The starting design is a 94-residue minibinder that lies against a largely helical surface of its target, a TetR family transcriptional regulator.

Target sequence: MTDGLTADEALRALAALEAAFKDDDEALTALAASGPGERPLPALVAAYGEHAMDTLMALAFGLRATMSDEEIAEISDAVSSNIGARMSALLTQTLKAWGTLAPSEDLPVIKIIAHTVIDAMRAVTEDPSKTEVLPLLATFRSYALNGT

Starting design: MSKKKKERRNLLEFIFIAVLSAFIPTLYANGKGNPAEDFNKAREKFREFKESEEFEELLESDDPDVEEKKLAAVFRILKEVGGDDFDDFLESLR

Predicted structure:
């Protein structure tokens, strides 16, 4: 499926991000042991990273459901010329490549993907303090529970 | 810290993260022995750079070449970590 993440997938990805941040290898190992029909953890965390960047970029550029065609065109031009948006596109493409290539239980690569996602989420928010990682993840967890 | 300075810091960090995230997979794909160690070393060096006077000067500068200087600083850090492999990565982008 190319349409995005289910709420359950988002919550599993957020659990993996939290476990990676806490350096909790046992939790990561348990999360990486996917059941039948579940997306492998590296691909799941990478897909969540793309979702999170799309969400944060939409918020940063002021996208709303009630925008006029003229407003959308202005946003599209701003996004196309913005260095941060170009770097976000580069980031999401590299994350997807990693998620596809990584073995499902390769903890070092899962950690690289997870820390990359966490670092990117912090870089596009206002306060980069390490103690704010867990509140940031809790905010996104609330989005996953409420945004279905 | 002023809103403008925070925005400049956040963008510079984001540039670093994006370039690093593009570089490290090439080490993995080419059989480089320790991509995870190079990932962590690059992040450590960038953390040290954020404590430097050069970093503060980049955040405060309105010079027209400041964006080129920011990218050069990111490339210098990654070159220190990746050596010739980083040069090869840059060549592959062009």
């Amino acid at each position: 499926m190319t349409d995005g993440l289910t709420a359950d997938e988002a919550l599993r990805a957020l659990a993996a991000l939290e476990a990676a941040f806490k350096d909790d290898d046992e939790a990561l190992t348990a999360l990486a042991a996917s059941g039948p029909g579940e997306r492998p953890l590296p691909a799941l965390v990478a897909a969540y990273g793309e979702h999170a960047m799309d969400t944060l970029m939409a918020l940063a550029f002021g996208l709303r459901a009630t925008m006029s065609d003229e407003e959308i065109a202005e946003i599209s031009d701003a996004v196309s010329s913005n260095i941060g948006a170009r770097m976000s596109a580069l980031l999401t493409q590299t994350l997807k490549a990693w998620g596809t290539l990584a073995p499902s239980e390769d903890l070092p690569v899962i950690k690289i993907i997870a820390h990359t996602v966490i670092d990117a989420m912090r870089a596009v928010t206002e306060d980069p303090s390490k103690t704010e990682v867990l509140p940031l993840l809790a905010t996104f967890r609330s989005y996953a529970l409420n945004g279905t | 810290m002023s809103k403008k300075k925070k925005e400049r810091r956040n963008l510079l960090e984001f540039i670093f993260i994006a370039v690093l995230s593009a570089f490290i997979p090439t080490l993995y794909a080419n059989g480089k022995g320790n991509p995870a160690e190079d990932f962590n070393k690059a992040r450590e060096k960038f953390r040290e750079f954020k404590e430097s006077e050069e970093f503060e000067e980049l955040l405060e500068s309105d010079d027209p070449d400041v964006e080129e200087k920011k990218l050069a600083a990111v490339f210098r850090i990654l070159k220190e970590v990746g050596g010739d492999d980083f040069d090869d990565f840059l060549e592959s982008l062009r």

Binder helix 1 supplies most of the interface, running from target I83 and T125 near one end to target W98 and V109 at the other. Helix 2 adds contacts with target I112, H115 and D119. All structures and binding changes described here are computational predictions, and none has been checked by experiment.

## Step 1: S21Y

The starting design, as the initial lead, is mutated from S to Y at position 21, where the helix 1 serine hydrogen-bonds to target T94. Versus the current lead, the variant is probably a far weaker binder. It cannot be placed reliably on the target, likely because the tyrosine ring needs more room than this site offers.

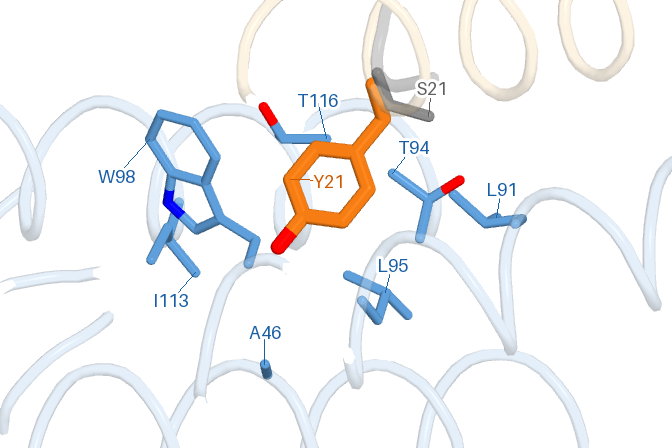
S21Y near target L91, T94, L95, W98 and T116, with the old side chain gray, the new one orange and target residues blue. The close-ups each come from a single predicted structure, whose polar contacts are dashed; the text counts only contacts that most of the models share.

## Step 2: E13M

E to M at position 13 replaces a helix 1 glutamate that only grazes target A123 and P128. The variant is predicted to bind much like the current lead and is not kept. M13 rests against target P128, a contact that may be too peripheral to matter.

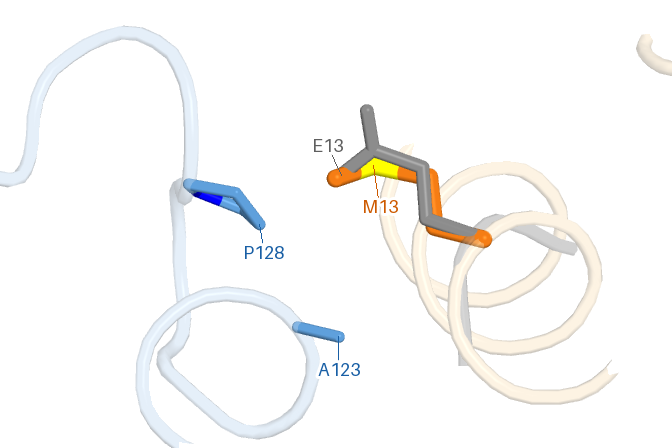
E13M beside target A123 and P128.

## Step 3: I24V

I to V at position 24 shortens a helix 1 side chain touching target W98 and I112. Against the current lead, this is predicted to leave a poorer binder, so isoleucine stays. V24 reaches W98 but not I112, and binder F14 loses contact with target M87. The extra carbon of isoleucine probably helps span the two hydrophobic partners.

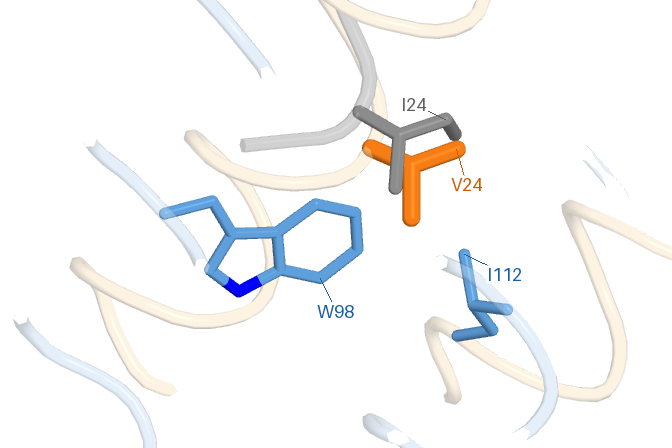
I24V with target W98 and I112.

## Step 4: Y28R

Y to R at position 28 exchanges a helix 1 ring that lies against target W98 and V109. Predicted binding drops sharply, and the mutation is discarded. No dependable bound structure emerges. A flexible, charged side chain is presumably a poor match for this nonpolar patch.

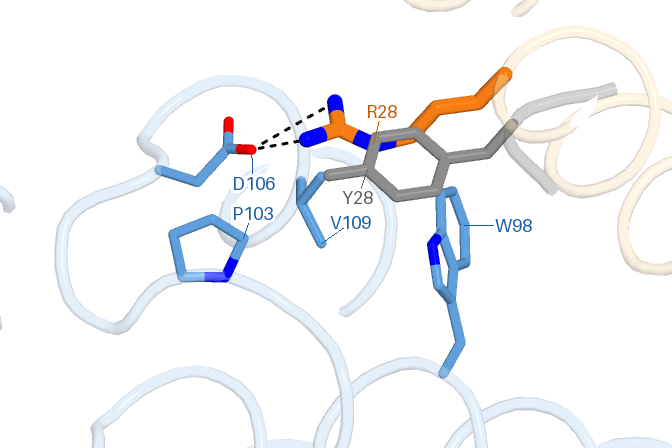
Y28R near target W98, P103, D106 and V109.

## Step 5: F39I

F to I at position 39 alters the helix 2 residue that contacts target I112 and H115. The modelled complex appears far less stable than with the current lead, which stands. Its geometry is uncertain, but a shorter, β-branched side chain may be unable to cover the surface that the ring does.

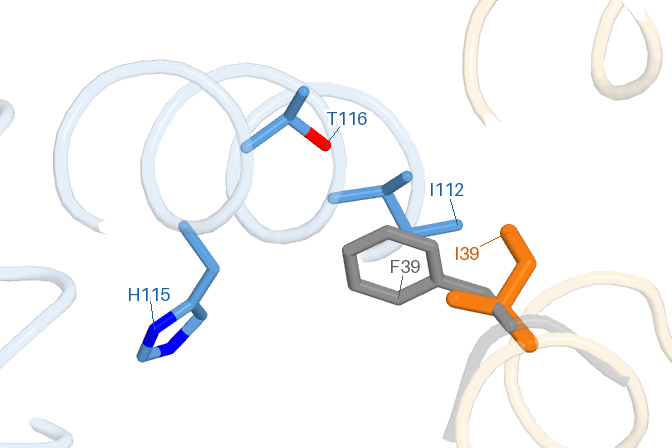
F39I with target I112, H115 and T116.

## Step 6: I17Y

I to Y at position 17 enlarges a helix 1 residue seated against target D119 and A120. The mutation is predicted to hinder binding severely and is dropped. The new contacts cannot be assigned with confidence; the target helix probably passes too close to admit a ring.

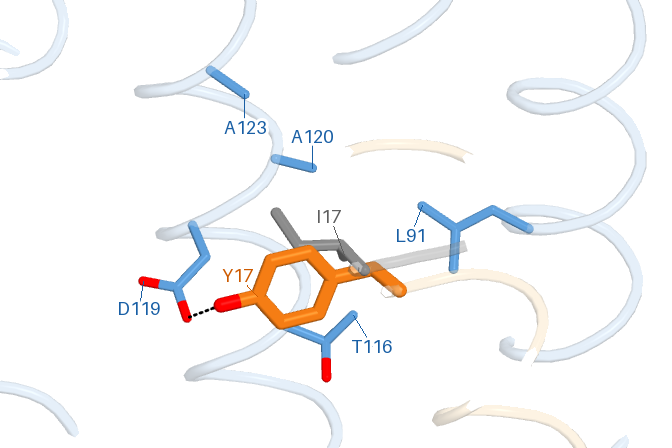
I17Y among target L91, T116, D119, A120 and A123.

## Step 7: R43P

R to P at position 43 replaces a helix 2 arginine that leans on target H115 and forms a salt bridge with target D119. Versus the current lead, this is probably a much weaker binder, and arginine stays. No reliable complex is obtained. Proline both removes the charge and tends to disrupt helices, and either effect could be responsible.

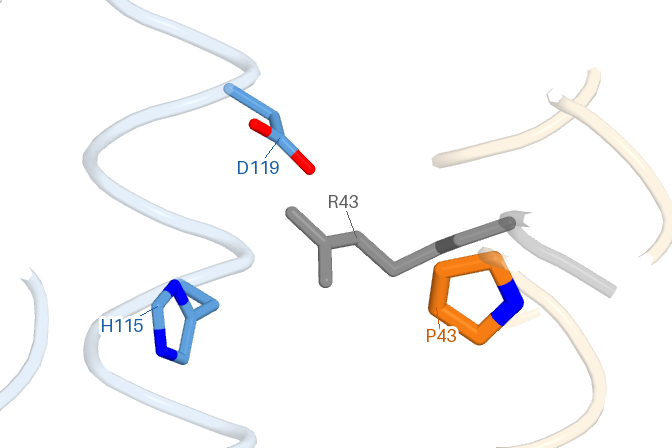
R43P beside target H115 and D119.

## Step 8: R43H

R to H at position 43 changes the same partner of target H115 and D119. The variant is computed to bind far more weakly than the current lead and is rejected. Its placement is also unresolved. Histidine is easier on a helix than proline, but short and mostly neutral, which suggests that arginine's reach and charge matter in themselves.

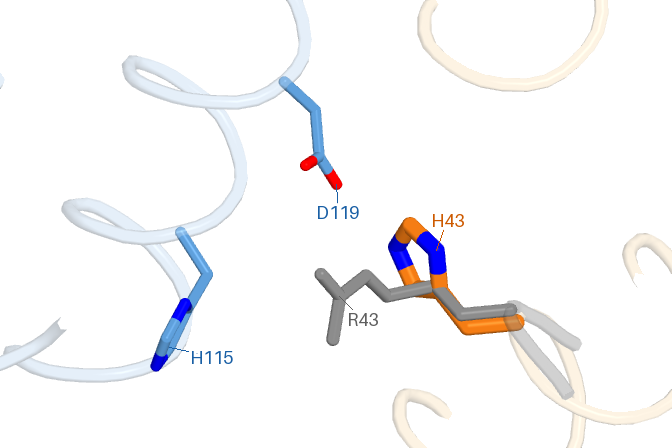
R43H beside target H115 and D119.

## Step 9: I17H

I to H at position 17 puts a polar ring where isoleucine meets target D119 and A120. This is predicted to leave a much poorer binder, so the current lead remains. No trustworthy binding mode is found. As with tyrosine, a rigid ring may simply not fit.

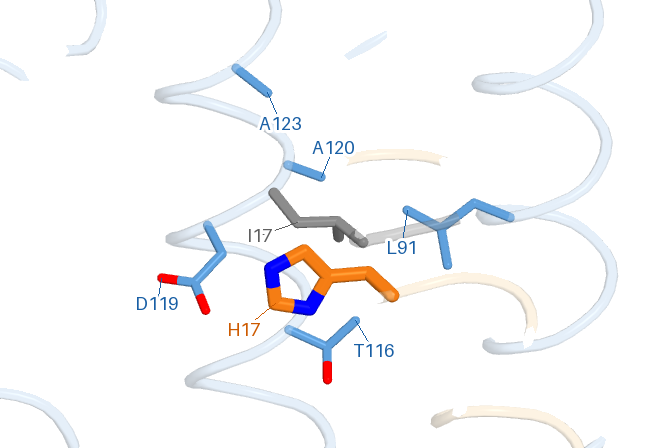
I17H among target L91, T116, D119, A120 and A123.

## Step 10: R94Q

R to Q at position 94 changes the binder's last residue, which sits in a loop and makes no persistent target contact. Predicted binding stays about level, and the mutation is not adopted. Q94 likewise stays clear of the target, the likely reason for the lack of effect. Binder I17 gains a contact with target L91, without evident benefit.

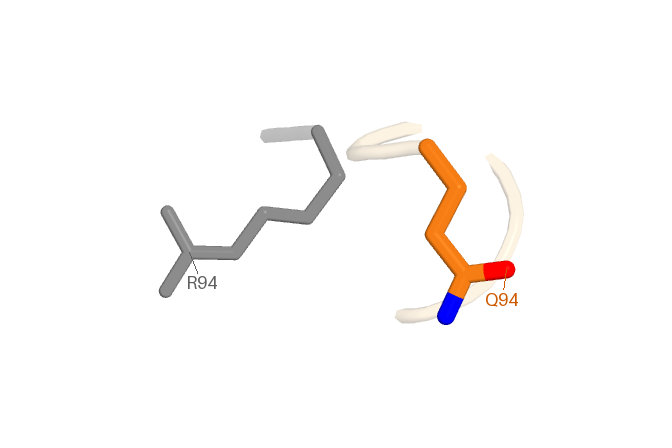
R94Q, with no target residue near enough to be drawn.

## Step 11: F39L

F to L at position 39 substitutes an aliphatic side chain for the ring against target I112 and H115. In the model, the complex appears far less stable than with the current lead, and phenylalanine stays. The binder has no well-defined placement. Leucine suits helices and is not β-branched, so the missing ring is the likelier explanation for both this result and F39I.

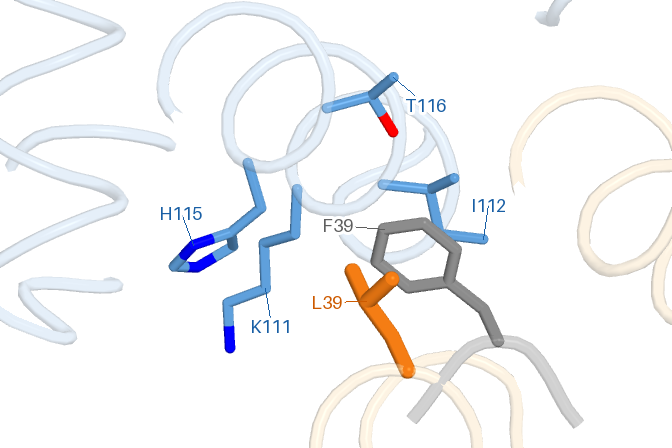
F39L with target K111, I112, H115 and T116.

## Step 12: F39S

F to S at position 39 makes the same neighbor of target I112 and H115 small and polar. The mutation is expected to hinder binding greatly and is set aside. The bound arrangement is again uncertain. Together, the three substitutions suggest a need for a broad, flat hydrophobic face.

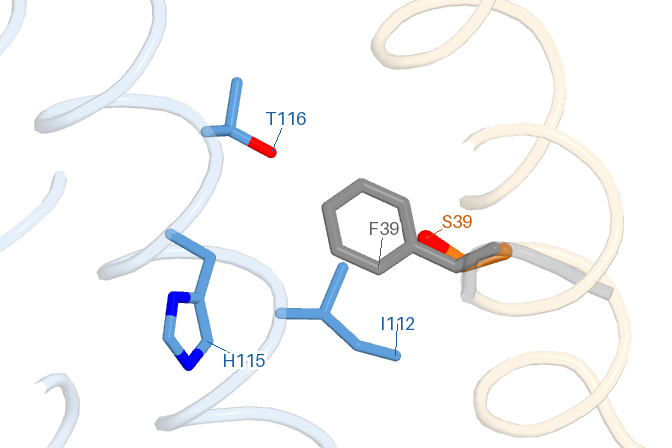
F39S with target I112, H115 and T116.

## Step 13: S21A

S to A at position 21 removes the hydroxyl that hydrogen-bonds to target T94. Versus the current lead, the variant is probably the stronger binder, and it becomes the new lead. A21 lightly brushes target L91, T94, L95 and T116, while binder I17 gains contact with L91. This tight, partly nonpolar site seems to suit a small, helix-favoring residue, consistent with its intolerance of tyrosine. Serine's hydrogen bond may not repay the cost of burying a hydroxyl.

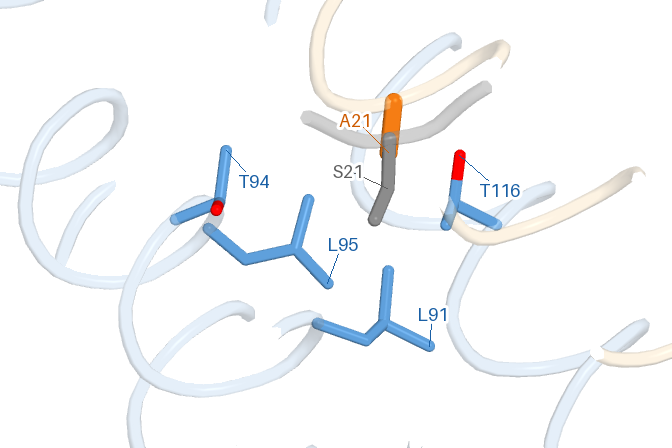
S21A among target L91, T94, L95 and T116.

## Step 14: P25L

P to L at position 25, made on the S21A lead, replaces a helix 1 proline touching target W98. The variant is predicted to be a far stronger binder than the current lead and is carried forward. L25 contacts target T94 and A97 as well as W98. Elsewhere, binder R9 gains a hydrogen bond to target S129, and binder I15 and I17 meet target M87 and T116, respectively. Binder I17 loses target L91, and binder Y28 loses target I112. Leucine plausibly buries more surface and restores a helical backbone hydrogen bond, though the two effects cannot be separated.

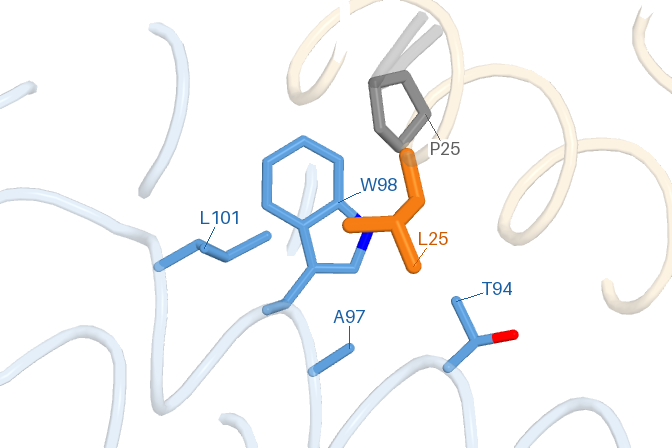
P25L with target T94, A97, W98 and L101.

## Step 15: I17T

I to T at position 17 alters a residue that now touches target T116, D119 and A120. Against the current lead, binding is predicted to be essentially unchanged, and isoleucine stays. T17 keeps these contacts, although the bond from binder R9 to target S129 is lost. Threonine shares isoleucine's compact, branched shape, which may matter more here than hydrophobicity.

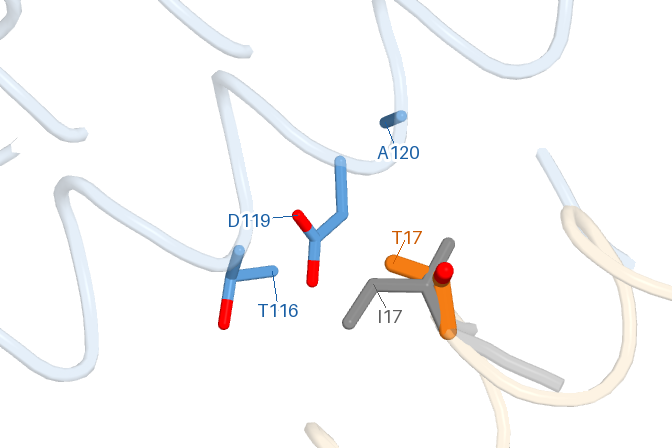
I17T with target T116, D119 and A120.

## Step 16: K6R

K to R at position 6 changes a helix 1 lysine in marginal contact with target E126 and D127. Computed binding stays roughly level, and the current lead is retained. R6 forms a salt bridge with target E126, but at the edge of the interface water probably competes for both charges.

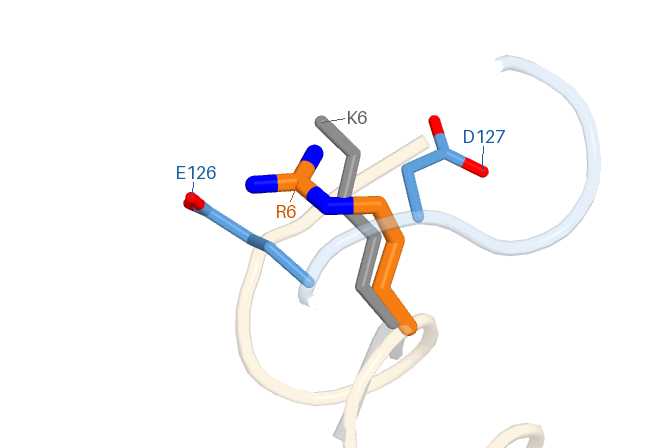
K6R beside target E126 and D127.

## Step 17: A18T

A to T at position 18 enlarges a helix 1 residue resting on target M87. The modelled complex appears about as stable as with the current lead, so alanine stays. T18 also reaches target L90 and L91, and binder A21 settles against target T116, while binder R9 loses its bond to target S129. Threonine's polarity and lower helix propensity may offset the added packing.

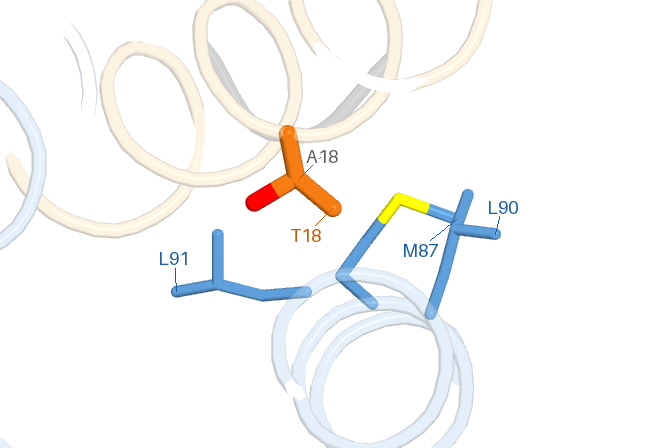
A18T with target M87, L90 and L91.

## Step 18: F14L

F to L at position 14 replaces a helix 1 ring surrounded by target M53, M87, S88, L91, A120, A123 and V124. The mutation is predicted to be roughly binding-neutral and is not kept. L14 contacts only target G84, M87 and V124, and the bond from binder R9 to target S129 disappears. The contacts do not explain why so little changes.

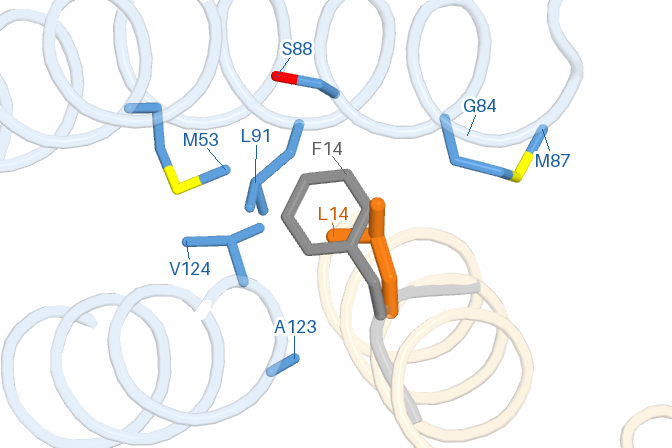
F14L among target M53, G84, M87, S88, L91, A123 and V124.

## The final design and what the target favors

The best design is that of step 14, which carries S21A and P25L and is predicted to bind far better than the start, with a confidently modelled interface.

Final design: MSKKKKERRNLLEFIFIAVLAAFILTLYANGKGNPAEDFNKAREKFREFKESEEFEELLESDDPDVEEKKLAAVFRILKEVGGDDFDDFLESLR

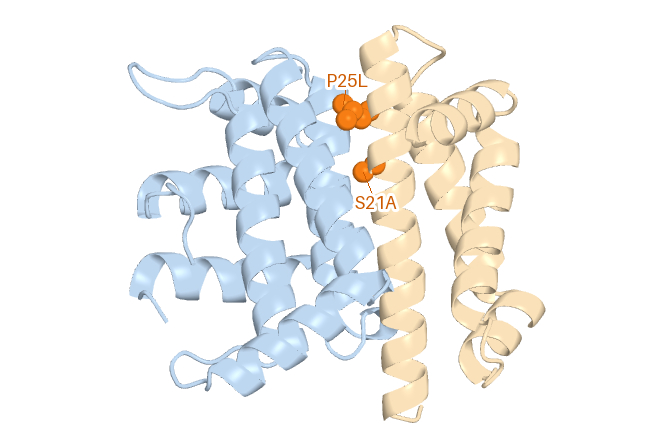
The final complex, with the target pale blue, the binder pale orange and the changed side chains, A21 and L25, as orange spheres.

The predictions favor a continuous helix presenting a mostly hydrophobic face to the target. Around target W98, they favor substantial nonpolar or aromatic side chains: binder I24, L25 and Y28. Where space seems tight, they favor alanine at binder position 21 and a compact, branched isoleucine or threonine at 17. On helix 2, they favor the ring of F39 against target I112 and H115, and the long, positive R43 paired with target D119. Binder position 14 occupies a hydrophobic pocket but accepts leucine as well as phenylalanine, and extra contacts from positions 6, 13 and 18 bring no clear predicted gain.

The predictions disfavor rings at binder position 17, bulk at 21, shortening at 24, proline at 25, arginine at 28, and loss of either the ring at 39 or the arginine at 43.